# Mutations in a nanobody against a Streptomyces DUF5133 protein

The binder covers a largely helical surface of a DUF5133 domain-containing protein from Streptomyces, where leucine, isoleucine and alanine side chains lie among charged residues. The binder is a nanobody (VHH), and residues are numbered sequentially along each chain, not by an antibody scheme. All structures and binding outcomes here are computed predictions, not measurements.

Target sequence: MLVPDPKVVRKLLTRYASLRIAQAESETSTTARELEDVSYTLCVMMGTTSIHDAIAKADALLMGERPTDPDGESGLSLAV

Starting design: QVQLVESGGGVVQPGRSLRLSCAASGFNFVPLLLGWYRQAPGKQRELVASIYVAEDSTNYADSVKGRFTISRDNSKNTMYLQMNSLKPEDTAVYYCATLALDLSIREYKAHWGQGTQVTVSS

In the starting model, binder Y37, A97, L99, A110 and W112 gather around target I21. In CDR1, L32 meets target I55, and L33 meets target T14 and A17. In CDR2, Y52 hydrogen-bonds to target D59, and E55 forms a salt bridge with target R10. Each trial mutates the best design so far, the incumbent, and is judged against it.

## Trial 1: Y52D+T98A

Y52D in CDR2 with T98A in CDR3 is predicted to be strongly deleterious. Binder Y52 lies against target L13 and L62 and hydrogen-bonds to D59, whereas binder T98 only grazes target I21. The variant cannot be placed reliably. Aspartate plausibly gives up the ring's packing and repels target D59, although neither mutation is tested alone.

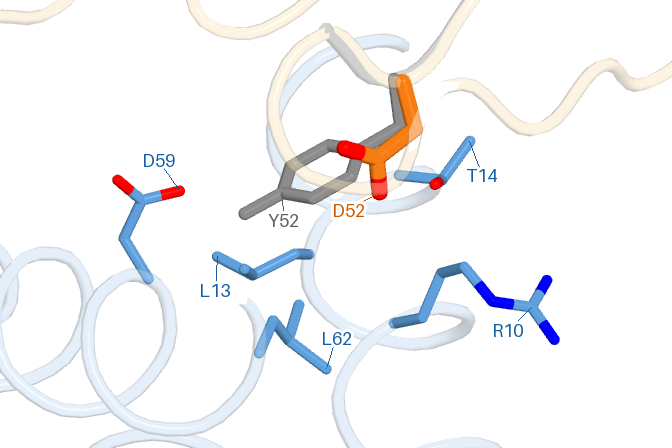
Y52D is overlaid on the earlier pose near target L13, D59 and L62, with the old side chain gray, the new one orange and target residues blue. Dashes in these pictures mark polar contacts in a single prediction; the description keeps to bonds found in a majority of the models.

## Trial 2: N28T

N28T in CDR1 is predicted to be neutral. The pose shifts, but neither asparagine nor threonine keeps a lasting contact with the target, which may be why the exchange matters little. The starting design remains the incumbent.

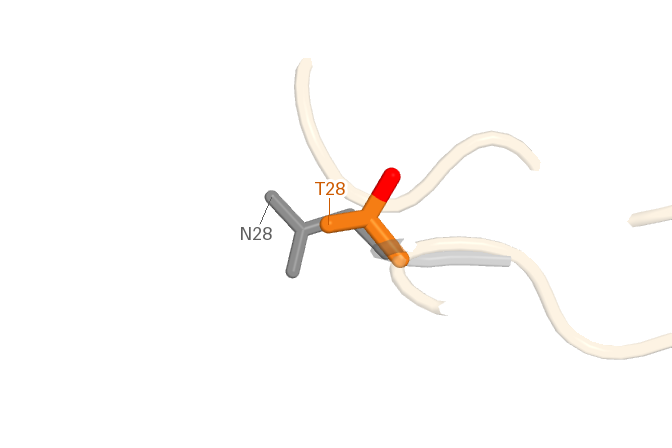
N28T is shown, with no target residue near enough to draw.

## Trial 3: R106T+Y108N

With R106T+Y108N in CDR3, predicted affinity decreases sharply. Binder R106 only brushes target H52, but binder Y108 rests on target H52 and I55 and makes a backbone hydrogen bond to R20. No dependable pose emerges for the variant. Replacing the large ring with a small polar amide seems the likelier cause, though R106T may contribute.

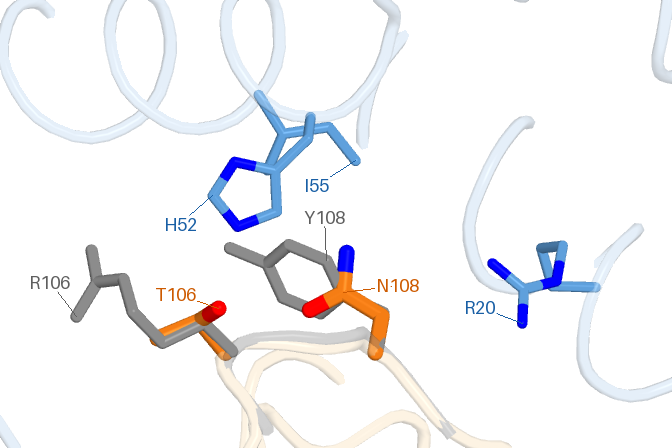
Y108N and R106T are overlaid on the earlier pose beside target R20, H52 and I55.

## Trial 4: V30R

V30R in CDR1 leaves predicted affinity about unchanged. Valine contacts target A79, while arginine, in a shifted pose, forms a salt bridge with target D59. The new charge pair may only repay the lost packing and the cost of shedding water. The mutation is not kept.

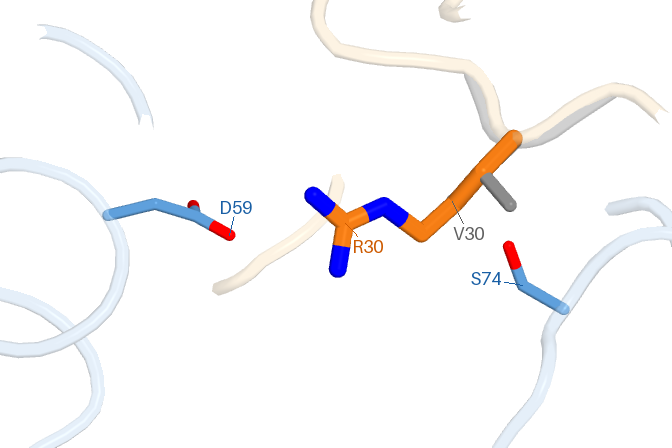
V30R is shown near target D59 and S74, with the old binder overlaid on the new pose.

## Trial 5: A54Y+A97T

A54Y in CDR2 with A97T in CDR3 is predicted to destabilize the complex greatly. Binder A54 makes a backbone hydrogen bond to target R66, and binder A97 sits against target I21. The variant's placement is uncertain. Both replacements add bulk, so crowding at either site is a possible explanation.

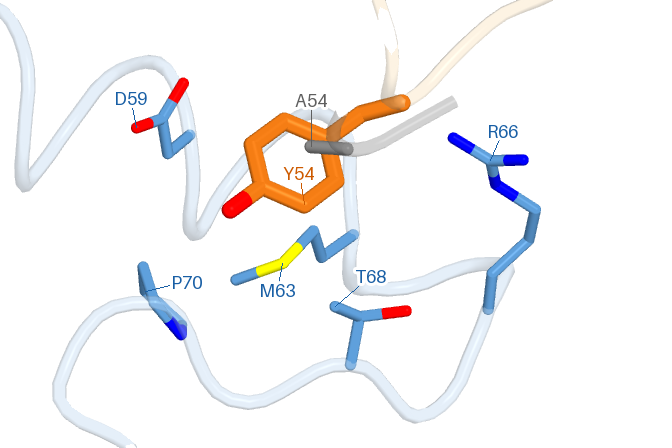
A54Y is shown with target D59, M63, R66, T68 and P70.

## Trial 6: A97G+Y108F

The CDR3 variant A97G+Y108F is a much poorer predicted binder. Glycine removes the methyl group that meets target I21, and phenylalanine removes the hydroxyl from the ring beside target H52 and I55. Lost packing, a looser backbone or lost polarity could each matter, but there is no trustworthy pose to distinguish them.

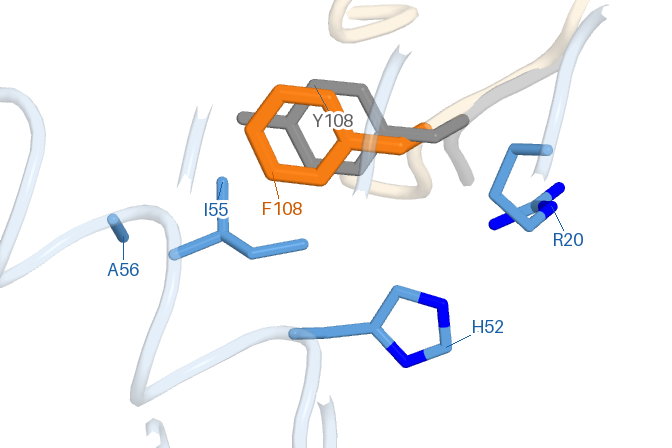
Y108F is shown with target R20, H52, I55 and A56.

## Trial 7: A54G

With A54G in CDR2, predicted affinity increases greatly, and the variant becomes the incumbent. Alanine's backbone hydrogen bond to target R66 gives way to faint contact between glycine and target D59 and M63. As the pose shifts, binder L32 gains contact with target L13, while binder A97 loses target I21.

These contacts do not readily explain so large a gain. Glycine lacks a side chain and allows more backbone angles, so it may let the binder settle more comfortably on the helices.

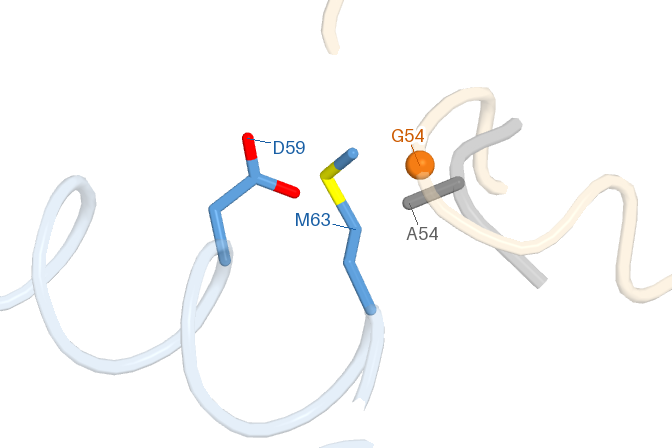
A54G is shown with target D59 and M63.

## Trial 8: L99F+Y108W

L99F+Y108W in CDR3 is predicted to be beneficial. Binder F99 keeps leucine's contacts with target Y16, A17, R20 and I21 and also reaches I55. Binder W108, like tyrosine, covers target H52 and I55 and makes the backbone hydrogen bond to R20. Elsewhere, binder L32, L33 and A97 gain contacts with target D59, S18 and I21, respectively.

The larger aromatic groups probably fill this mostly nonpolar patch more completely, though neither can be credited separately. Both join G54 in the incumbent.

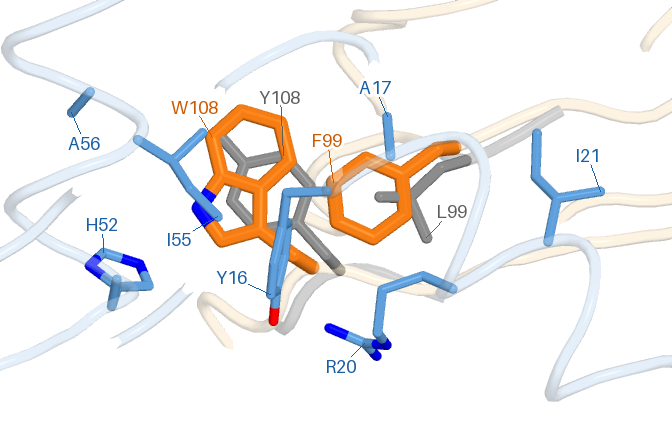
L99F and Y108W are shown with target Y16, A17, R20, I21, H52 and I55.

## Trial 9: F99L+W108F

F99L+W108F in CDR3 is predicted to destabilize the complex markedly. Binder L99 no longer reaches target I55. Binder F108 retains target I55 and the backbone bond to R20 but loses H52. The pose shifts, and binder L32, L33 and E55 lose their packing against target D59, S18 and R10, respectively. The smaller pair appears to underfill the site, suggesting that hydrophobicity alone is not enough.

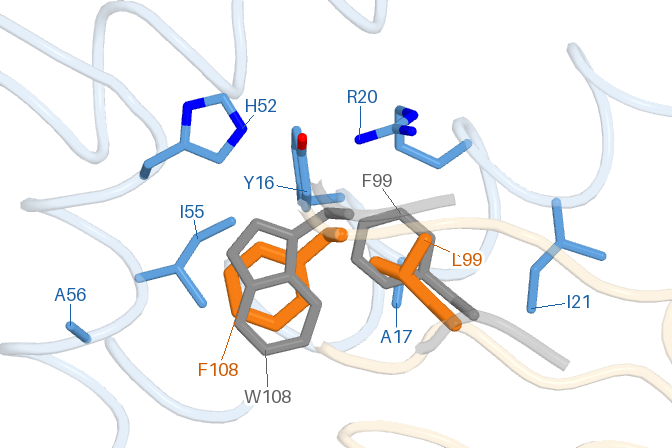
F99L and W108F are shown with target Y16, R20, I21, H52 and I55.

## Trial 10: G54A+A110K

Combining G54A in CDR2 with A110K in CDR3 gives a far poorer predicted binder. The nanobody adopts a different pose. Its position 110 leaves target I21 for M63 and a salt bridge with D59, while its position 54 moves from near target D59 and M63 to R20. Lysine may fit poorly beside nonpolar target I21, but the loss of glycine confounds that reading. A new salt bridge evidently need not signal a better interface.

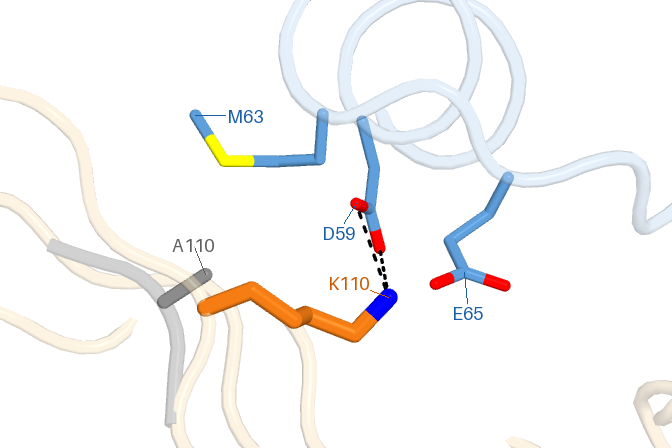
A110K is shown near target D59, M63 and E65, with the old binder overlaid on the new pose.

## Trial 11: E55D

The CDR2 mutation E55D is predicted to be neutral. Aspartate keeps the salt bridge with target R10 but loses glutamate's packing against R10 and L62. It adds a backbone hydrogen bond to target R66, which also forms a salt bridge with binder D56. Gains and losses appear to cancel, and the incumbent retains E55.

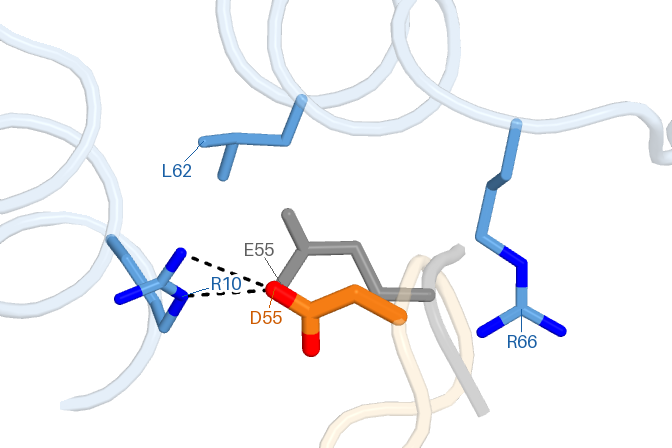
E55D is shown with target R10, L62 and R66.

## Trial 12: F99D+W108Q

F99D+W108Q in CDR3 is predicted to be highly deleterious. The incumbent's rings together cover target Y16, A17, R20, I21, H52 and I55, whereas the variant finds no well-defined position. Smaller polar side chains probably cannot replace that packing, and burying aspartate's charge would be costly even with target R20 nearby.

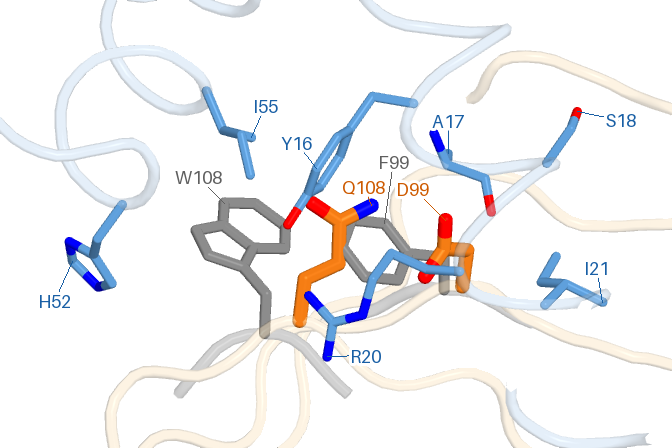
F99D and W108Q are overlaid on the earlier pose beside target Y16, R20, I21, H52 and I55.

## Trial 13: L33N

After L33N in CDR1, predicted affinity decreases steeply. Leucine lies against target A17 and S18, and with asparagine the complex cannot be modelled with confidence. Because the two side chains are fairly close in size, this single mutation suggests that these small target residues need a nonpolar partner.

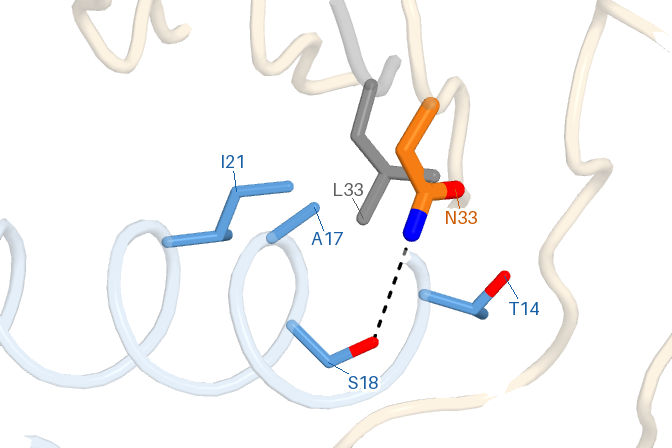
L33N is shown with target T14, A17, S18 and I21.

## Trial 14: W108E

W108E in CDR3 is predicted to destabilize the complex severely. Tryptophan spreads across target H52 and I55, while the glutamate variant has no reliable pose. An acid could in principle pair with target R20, but the result suggests that broad aromatic packing is worth much more here.

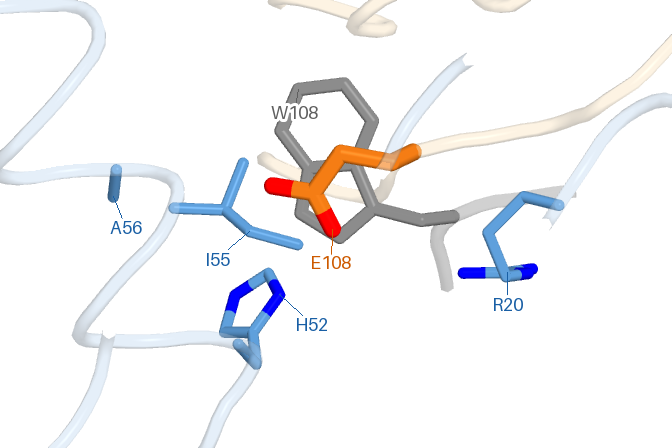
W108E is shown with target R20, H52, I55 and A56.

## Trial 15: G54A+F99L

G54A+F99L, which restores the starting residues at these CDR2 and CDR3 positions, yields a much poorer predicted binder. Binder A54 presses against target M63, which glycine only skims, and binder L99 loses target I55. Binder Y52 and W112 also lose target T14 and A24, respectively. W108 is still present, so it cannot sustain the incumbent's predicted affinity by itself.

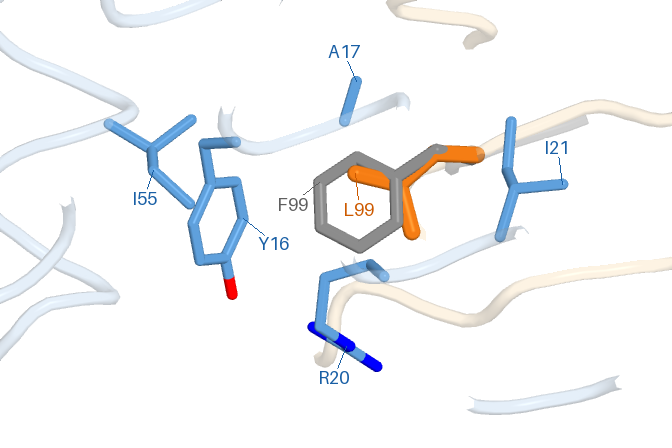
F99L is shown with target Y16, A17, R20, I21 and I55.

## Trial 16: L33D+F99M

L33D in CDR1 with F99M in CDR3 is predicted to be strongly deleterious. Aspartate replaces the leucine on target A17 and S18, and flexible methionine replaces the ring spanning target I21 and I55. The new pose is too uncertain to interpret. Given L33N, lost nonpolar contact at binder position 33 could suffice, so methionine's own effect remains unknown.

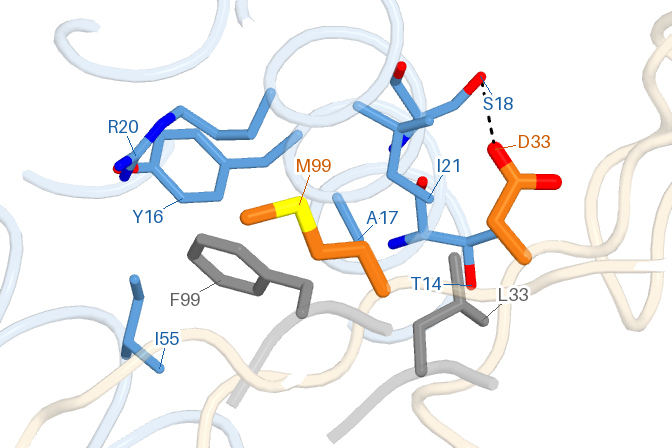
F99M and L33D are shown with target T14, A17, S18, I21 and I55.

## The resulting design

The best design is the trial 8 variant, carrying A54G+L99F+Y108W. It is a far better predicted binder than the starting design, and its interface is modelled with confidence.

Final sequence: QVQLVESGGGVVQPGRSLRLSCAASGFNFVPLLLGWYRQAPGKQRELVASIYVGEDSTNYADSVKGRFTISRDNSKNTMYLQMNSLKPEDTAVYYCATFALDLSIREWKAHWGQGTQVTVSS

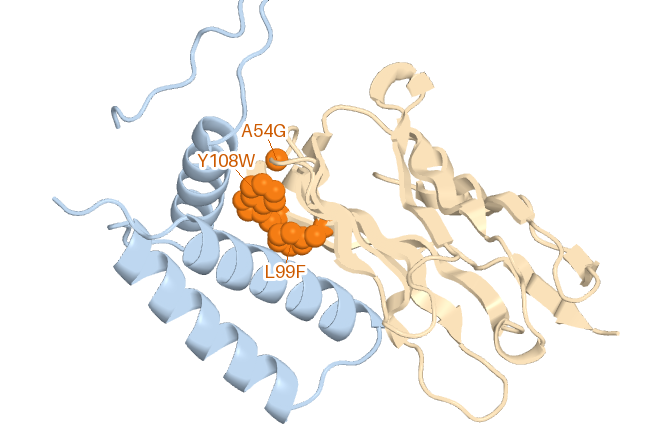
The whole final complex is shown with the target pale blue, the binder pale orange and the side chains that differ from the start as orange spheres.

## What the target wants from a binder

The predictions favor large aromatic side chains at binder positions 99 and 108, with phenylalanine reaching from target Y16, A17, R20 and I21 to I55, and tryptophan covering target H52 and I55. They also favor a nonpolar leucine at binder position 33 and glycine at 54, where room or flexibility seems to matter more than direct contact.

In the favored model, binder Y37, A97, A110 and W112 surround target I21, and binder L32 and Y52 cover target L13, with Y52 also hydrogen-bonding to target D59. Binder R45 pairs with target E25. None of these binder residues is mutated alone, so their individual importance is less certain. At binder position 55, either acidic residue serves opposite target R10.

The predictions disfavor polar or acidic replacements at binder positions 33 and 108, and shrinking the aromatic pair at 99 and 108. Paired mutations also suggest avoiding aspartate at 52 or 99, bulk at 54, departures from alanine at 97 and lysine at 110. Overall, they favor close nonpolar packing against the target's helices over additional salt bridges.